# Fitting a helical minibinder to a Patulibacter DUF2294 protein

The surface we are covering on this DUF2294 domain-containing protein from Patulibacter is mostly helical, a patch of leucines and phenylalanines with arginines and glutamates alongside. A 63-residue minibinder lies across it, using two helices and their connecting loop.

Target sequence: MPDRPHVPQQEISNRIAQLYKTRLGRGPTKVSTTIVGDLVVCVLEDTDTPFEETLLGLGAQDLVQEARSRFQLECTPELVAIVERATGRSVRVHVPGYRASLDAATEVFLLQDDALVGGPGVG

Starting binder: MKKKKKKKLKKIIKIVKEAYHKHGDEPSSVIFRSMVEVLKDQLKENGIDITVDELKKLIKKPA

The two are predicted to dock like this:
């Protein structure tokens, strides 16, 4: 099969948005993925479901915050697989983030580092 | 301290019940389940043992 242009950031954004849509019933309106060295940062906007929005309006912010934290951690295997497939590199750490009052979520990954070979010492 | 926390938990459960009945089937199983599990753990810390299924039924019952 002919190769197609591959943009890992676009693949990660698309697949994370689809995962959120599948699991929450609603995907984010925007996912921005940045890869710098070993760091992958995804910022997801407008992920709150109507159920969560109602809870927030009724003052249940701590519950929404904790439940979303559990959801993101439960998604770790799927999120890691997305990043590993798109980059061809292993994920060492996944760090989720969520702030209910700001309707923003992050998925942060630290990839297996390339070995930093210290040069031979002089002397 | 547990008495105040227990009263606060009852208020939160009432709020979750209100939100559930407003949205019906829209609460996808994952977030709703996660919220029920958080509430179950908090109830247990305050001396109330309830299963996830029992708590879901309590929340889903008509008001």
């Amino acid at each position: 099969m002919p190769d197609r242009p591959h943009v890992p950031q676009q693949e990660i954004s698309n697949r994370i948005a689809q995962l959120y849509k599948t699991r929450l019933g609603r995907g984010p309106t925007k996912v921005s993925t940045t890869i710098v060295g070993d760091l992958v940062v995804c910022v997801l906007e407008d992920t709150d479901t109507p159920f969560e929005e109602t809870l927030l309006g009724l003052g249940a912010q701590d519950l929404v915050q904790e439940a979303r934290s559990r959801f993101q951690l439960e998604c770790t295997p799927e999120l890691v697989a997305i990043v590993e497939r798109a980059t061809g590199r292993s994920v060492r750490v996944h760090v989720p983030g969520y702030r209910a009052s700001l309707d923003a979520a992050t998925e942060v990954f630290l990839l297996q580092d390339d070995a930093l070979v210290g040069g031979p010492g002089v002397g | 301290m547990k008495k105040k926390k227990k009263k606060k938990l009852k208020k939160i459960i009432k709020i979750v019940k209100e939100a559930y009945h407003k949205h019906g089937d829209e609460p996808s199983s994952v977030i709703f389940r996660s919220m029920v599990e958080v509430l179950k753990d908090q109830l247990k810390e305050n001396g109330i043992d309830i299963t996830v299924d029992e708590l879901k039924k309590l929340i889903k019952k008509p008001a």

All structures and binding outcomes here are computed rather than measured. Each variant is made from, and compared with, the best design so far, called the baseline. Mutations are always in the binder.

## 1. Ala19Phe + Pro27Trp

Ala19, on helix 1, nestles against target Phe51, Thr54 and Leu55, while Pro27, in the loop, has no steady contact. The predicted verdict is greatly reduced binding. The variant cannot be placed reliably on the target. Phenylalanine plausibly overfills the alanine's space, though the tryptophan could also contribute.

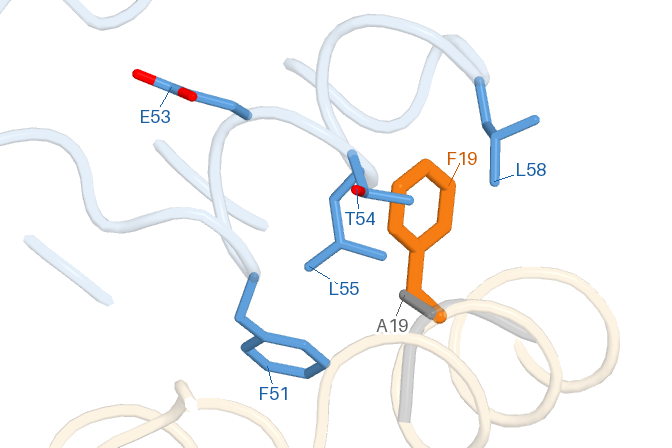
Ala19Phe, laid onto the earlier design's pose, with the old side chain gray, the new one orange and target residues including Phe51, Thr54 and Leu55 blue. Throughout, dashed lines are the polar contacts of just the one model drawn; some don't hold up in repeat predictions, and the text doesn't count them.

## 2. Tyr20Leu + Glu37Arg

Tyr20 grazes target Phe51, and Glu37, on helix 2, sits near the like-charged target Glu74. Predicted affinity falls far below the baseline. Leu20 packs against Phe51 and Arg37 brushes target Arg70, but binder His23 loses its hydrogen bond to the target's Pro50 backbone, and binder Ser28 its packing on target Leu24. Arginine may simply exchange one repulsion for another, but either mutation could be responsible.

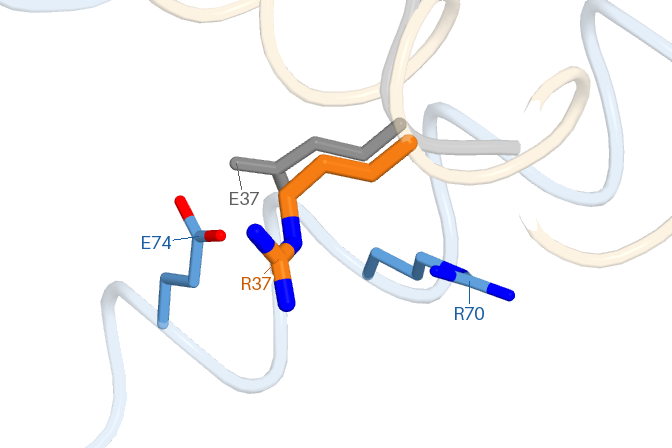
Glu37Arg with target Arg70 and Glu74.

## 3. Ala19Leu + Ile31Gly

Ala19 faces target Phe51, Thr54 and Leu55, and Ile31, on helix 2, contacts target Leu24, Glu52 and Phe71. This variant is predicted to bind far less tightly. No dependable pose emerges. Crowding at 19 is one possible cause, while glycine both removes a hydrophobic contact and tends to loosen helices.

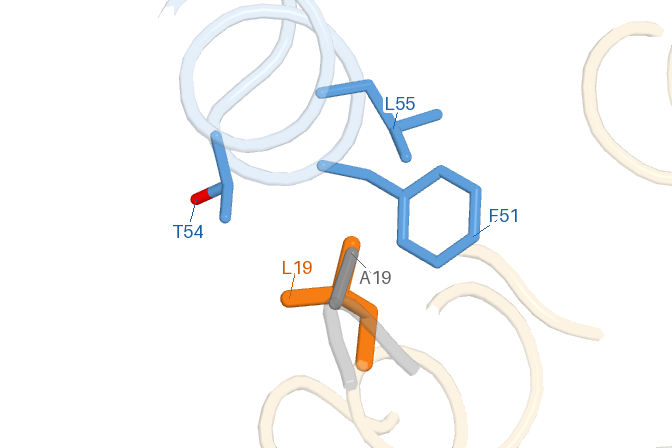
Ala19Leu with target Phe51, Thr54 and Leu55.

## 4. Val16Ala

Val16, on helix 1, rests on target Leu55. With alanine there, the modelled association seems to hold, and the baseline stays. Ala16 scarcely reaches Leu55, and binder Met35 loses contact with target Val64 and Ala67, so the valine's extra bulk appears dispensable.

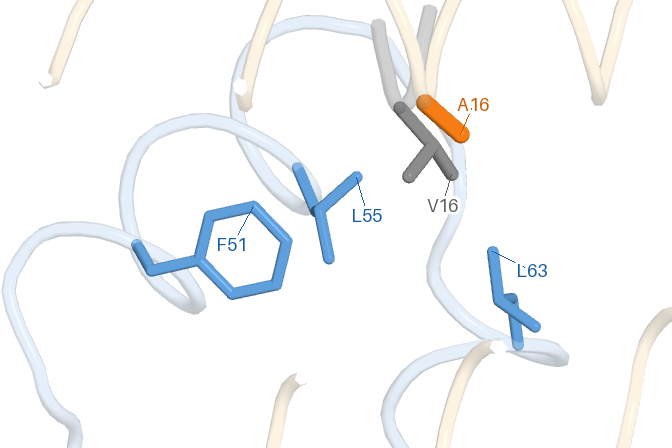
Val16Ala with target Phe51, Leu55 and Leu63.

## 5. Ala19Leu

Here the alanine against target Phe51, Thr54 and Leu55 changes alone. The computed verdict is a large loss of binding. Again there is no reliable pose, so leucine is enough to do the damage without Ile31Gly. Helix 1 probably approaches too closely to admit a large side chain, which would also fit the phenylalanine result.

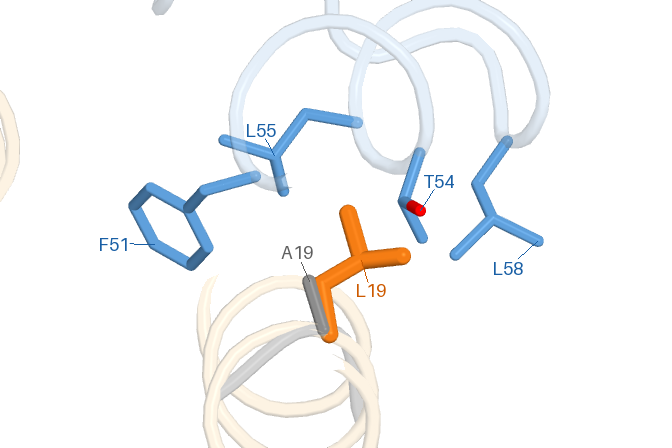
Ala19Leu, laid onto the earlier design's pose, with target Phe51, Thr54, Leu55 and Leu58.

## 6. Lys22Asn + Phe32His

Lys22, on helix 1, skims target Thr54, and Phe32, on helix 2, packs against target Phe51. Predicted affinity is sharply diminished. Asn22 still skims Thr54, while His32 instead meets target Leu24 and hydrogen-bonds to target Glu52. Binder Ser28 and Ile31 lose their packing on Leu24, and binder Val30 leaves target Phe71. The new contacts probably cannot repay the lost hydrophobic packing, though the mutations are not separated.

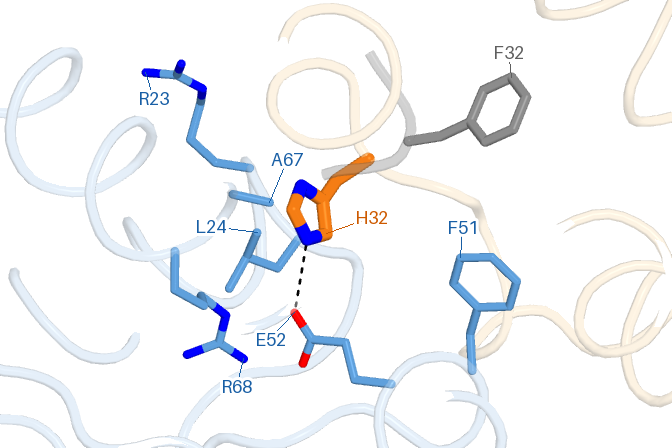
Phe32His with target residues including Leu24, Phe51 and Glu52.

## 7. Ile15Lys

Ile15, on helix 1, leans on target Leu58. The lysine variant is predicted to bind more tightly and becomes the baseline. Lys15 keeps that packing and adds a hydrogen bond to the Leu58 backbone. Lysine likely suits this spot because its methylenes cover the leucine while its amine reaches a carbonyl at the end of the target helix.

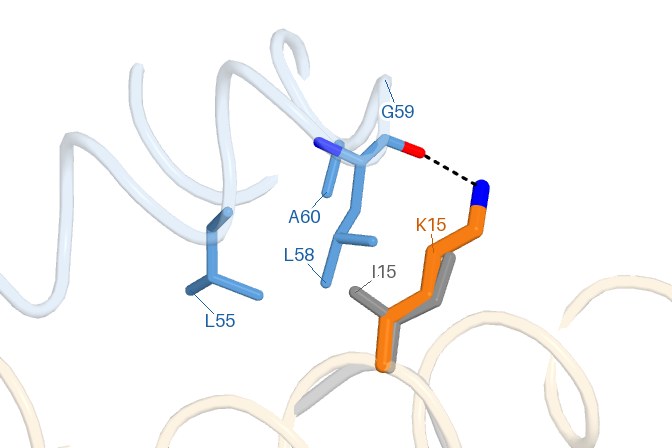
Ile15Lys with target Leu55, Leu58, Gly59 and Ala60.

## 8. Val30Asp + Met35Phe

On helix 2, Val30 touches target Phe71, and Met35 lies among target Phe51, Leu55, Leu63, Val64 and Ala67. The modelled association seems to improve, and both mutations are carried forward. Asp30 retains Phe71 and forms a salt bridge with target Arg23. Phe35 keeps the methionine's partners and adds target Glu52. Charge pairing, a better-filled hydrophobic hollow, or both could explain the gain.

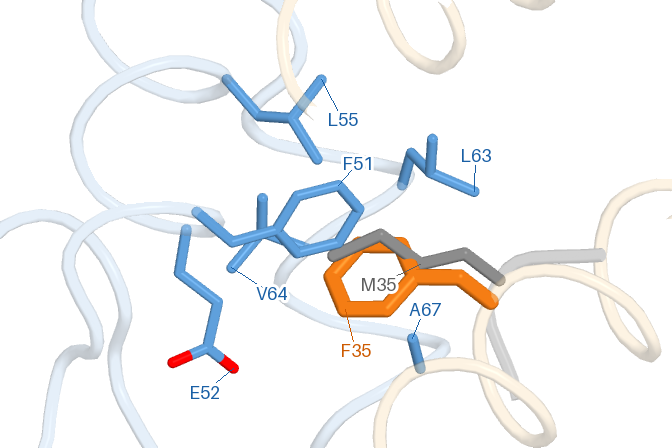
Met35Phe with target Phe51, Glu52, Leu55, Leu63, Val64 and Ala67.

## 9. Lys22Gln + Glu26Phe

Lys22 just reaches target Thr54. Glu26, in the loop, lies against target Pro50 and hydrogen-bonds to the target's Phe51 backbone. The predicted verdict is reduced binding. Gln22 remains marginal, while Phe26 packs against Phe51 without the hydrogen bond. That bond may be worth more than the aromatic contact, although Gln22 could share the blame.

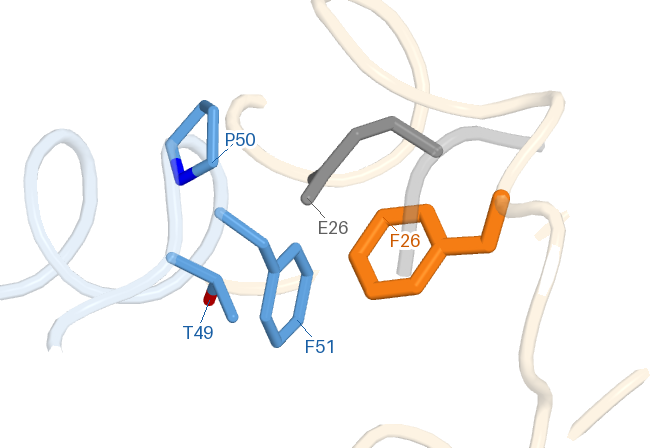
Glu26Phe with target Thr49, Pro50 and Phe51.

## 10. Glu26Asp + Ser28Asp

Glu26 holds the loop against target Pro50 and Phe51, and Ser28 hydrogen-bonds to the backbone of target Arg23 and Leu24. Computed affinity drops steeply. Neither aspartate keeps a steady contact, and binder Pro27 comes off Phe51. Asp26 may be too short, and Asp28 lacks a hydroxyl to donate a hydrogen bond to backbone carbonyls.

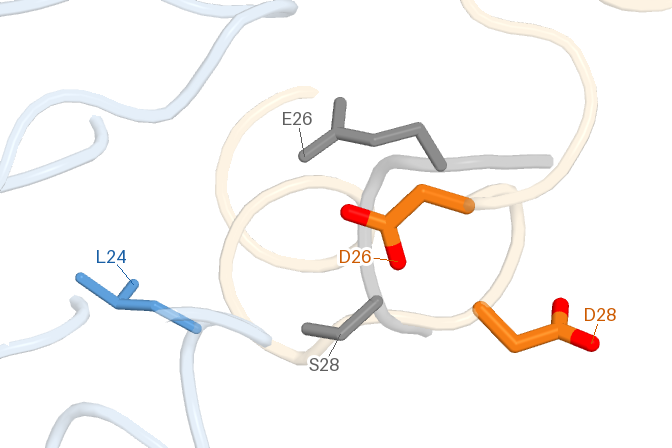
Glu26Asp + Ser28Asp with target Leu24, the old binder laid onto the new pose.

## 11. Phe35Trp + Val38Arg

Phe35 fills the hollow between target Phe51, Leu55 and their neighbours, while Val38, a turn along, contacts target Leu63, Glu66, Ala67 and Arg70. This variant is expected to bind much less tightly. With no trustworthy pose, the cause is uncertain: tryptophan may be too large, or arginine may crowd its site and repel Arg70.

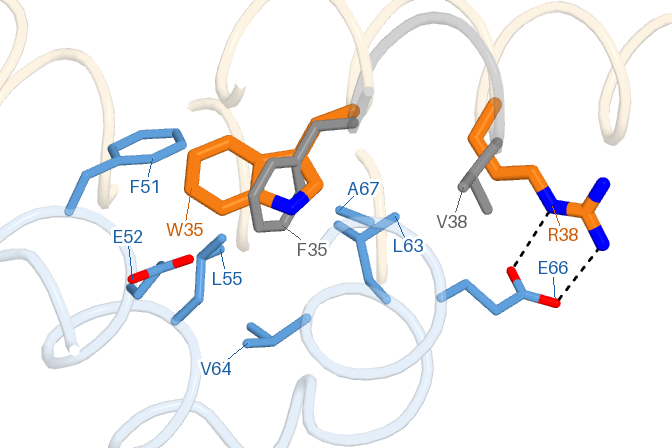
Phe35Trp + Val38Arg with target residues including Phe51, Leu55, Leu63 and Glu66.

## 12. Ile12Leu + Ile31Leu

Ile12, on helix 1, only grazes target Leu63, and Ile31 now rests on target Leu24 and Phe71. With the two leucines, the computed association seems to improve, and both join the baseline. Leu12 packs against Leu63, while Leu31 keeps Leu24 and trades Phe71 for target Thr49 and Glu52. Moving the branch point outward may improve either fit, and leucine also favors helices more than isoleucine does.

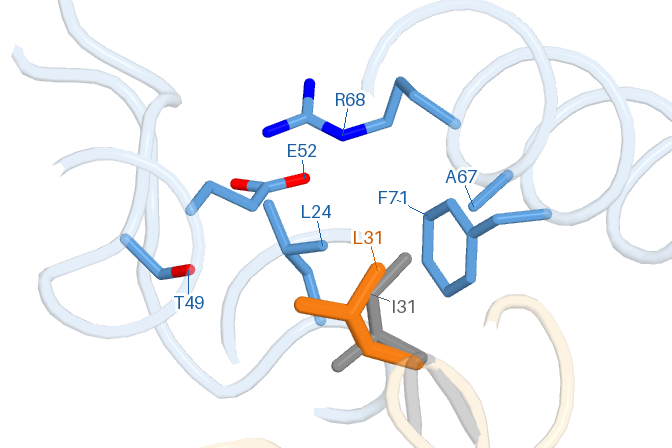
Ile31Leu with target residues including Leu24, Thr49, Glu52 and Phe71.

## 13. Val38Gly

Val38 sits against target Leu63, Glu66, Ala67 and Arg70. The verdict is weaker predicted binding. Gly38 retains only a glancing contact with Arg70, so lost packing, perhaps with a more flexible helix, is the likely cost.

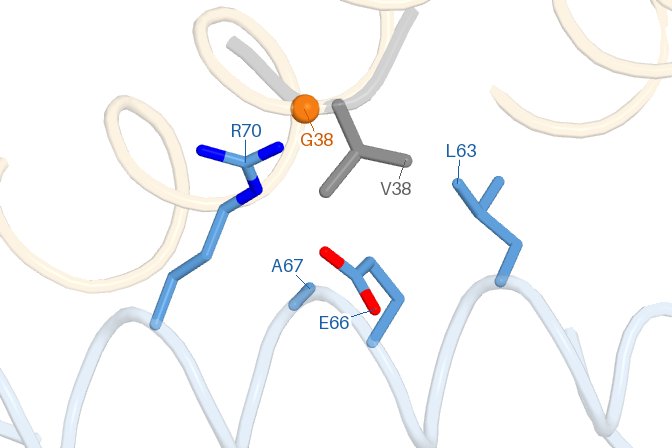
Val38Gly with target Leu63, Glu66, Ala67 and Arg70.

## 14. Ser28Thr + Ser34Leu

Ser28 bonds to the backbone of target Arg23 and Leu24, and Ser34, on helix 2, touches target Ala67. Predicted affinity is diminished. Leu34 reaches target Arg70 and Phe71, but Thr28 loses the serine's hydrogen bonds, and binder Glu26 lets go of target Pro50 and Phe51. Threonine's extra methyl may displace the loop.

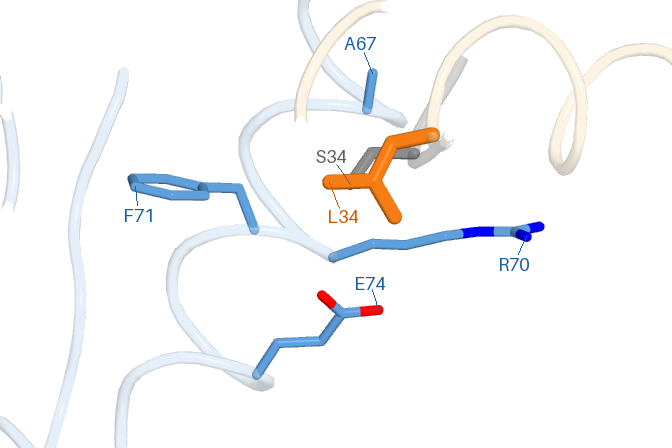
Ser34Leu with target Ala67, Arg70, Phe71 and Glu74.

## 15. Ser34Leu

Now only the serine against target Ala67 changes. This variant is predicted to bind about as tightly as the baseline and is not kept. Leu34 again meets target Arg70 and Phe71, perhaps offset by binder Asp30 leaving Phe71 and binder Phe32 leaving target Phe51. This points to Ser28Thr as the liability in the preceding pair.

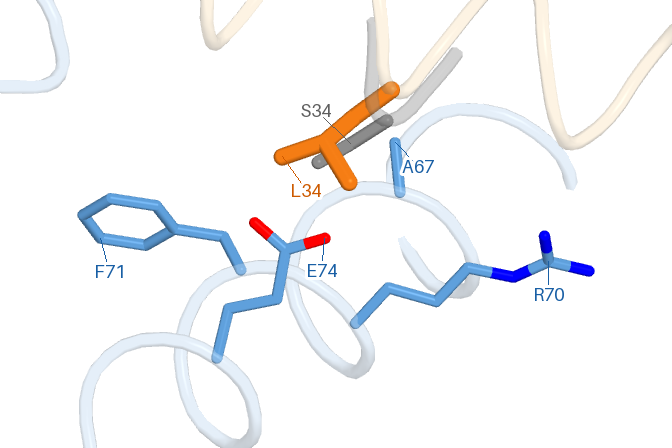
Ser34Leu beside target Ala67, Arg70, Phe71 and Glu74.

## 16. Gln42Arg

Gln42, farther along helix 2, has no stable partner on the target. With arginine, the modelled association seems to hold, leaving the baseline unchanged. Arg42 forms a salt bridge with target Glu66, but at the interface edge, competition from water probably makes it worth little.

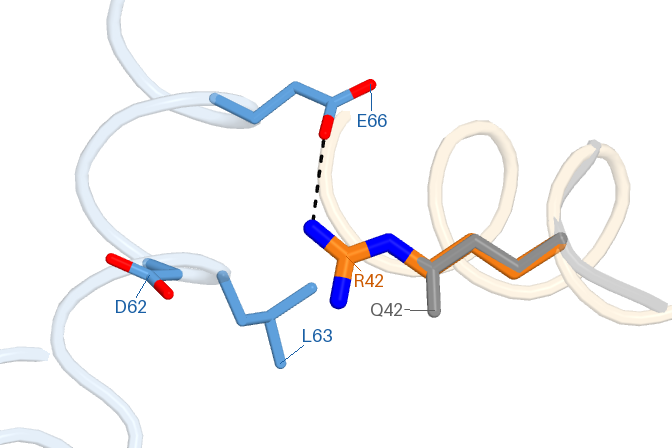
Gln42Arg with target Asp62, Leu63 and Glu66.

## 17. Ser34Leu + Gln42Arg

Ser34, against target Ala67, and the unengaged Gln42 change together. The predicted verdict is essentially unchanged binding, and neither is kept. Leu34 contacts target Arg70 and Phe71, while Arg42 merely brushes target Asp62, Leu63 and Glu66. Binder Ser28, Asp30 and Phe32 each give up contact, so gains and losses may cancel.

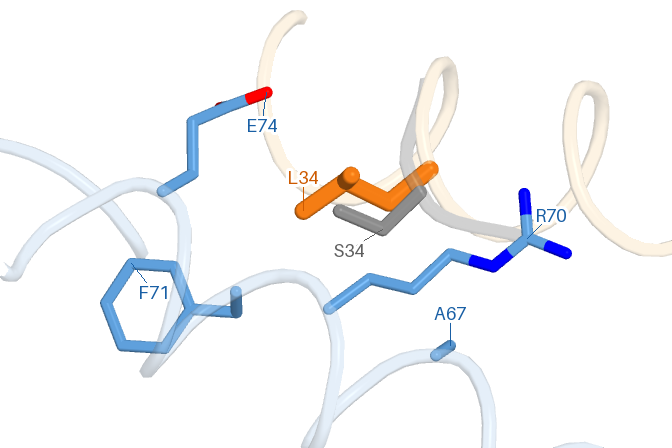
Ser34Leu near target Ala67, Arg70, Phe71 and Glu74.

## The final design and what the target wants

The best design carries Ile12Leu + Ile15Lys + Val30Asp + Ile31Leu + Met35Phe. Its interface is confidently modelled, and its predicted binding is far better than the starting design's.

Final binder: MKKKKKKKLKKLIKKVKEAYHKHGDEPSSDLFRSFVEVLKDQLKENGIDITVDELKKLIKKPA

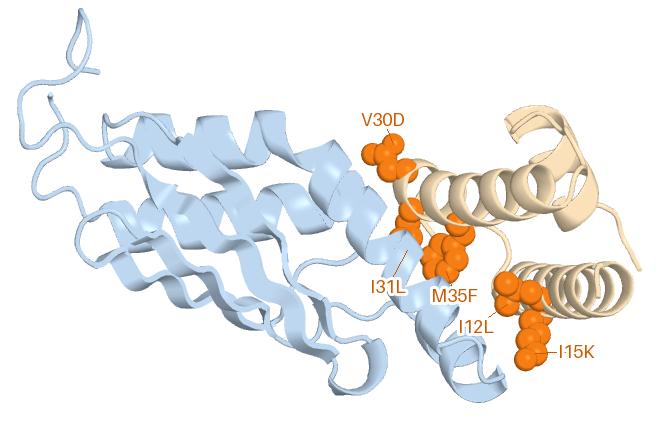
The whole final complex, with the target pale blue, the binder pale orange and side chains that differ from the start as orange spheres.

The predictions favor a closely fitted hydrophobic centre. Binder Phe35 occupies the hollow around target Phe51, Leu55 and Leu63, supported by binder Leu12, Leu31, Phe32 and Val38, while position 19 is best left as small as alanine. The changes at 12 and 31, like those at 30 and 35, arrive in pairs, so their individual worth is unresolved.

Around that centre, the predictions favor polar side chains that reach the target's backbone: binder Lys15 to target Leu58, His23 to target Pro50, Glu26 to target Phe51, and Ser28 to target Arg23 and Leu24. An acid at binder position 30 complements Arg23, whereas leucine at 34 and arginine at 42 bring no predicted benefit. The changes to avoid are bulk at 19, glycine at 38 and, on the evidence of paired mutations, replacing the loop's glutamate and serine or enlarging 35 and 38 together.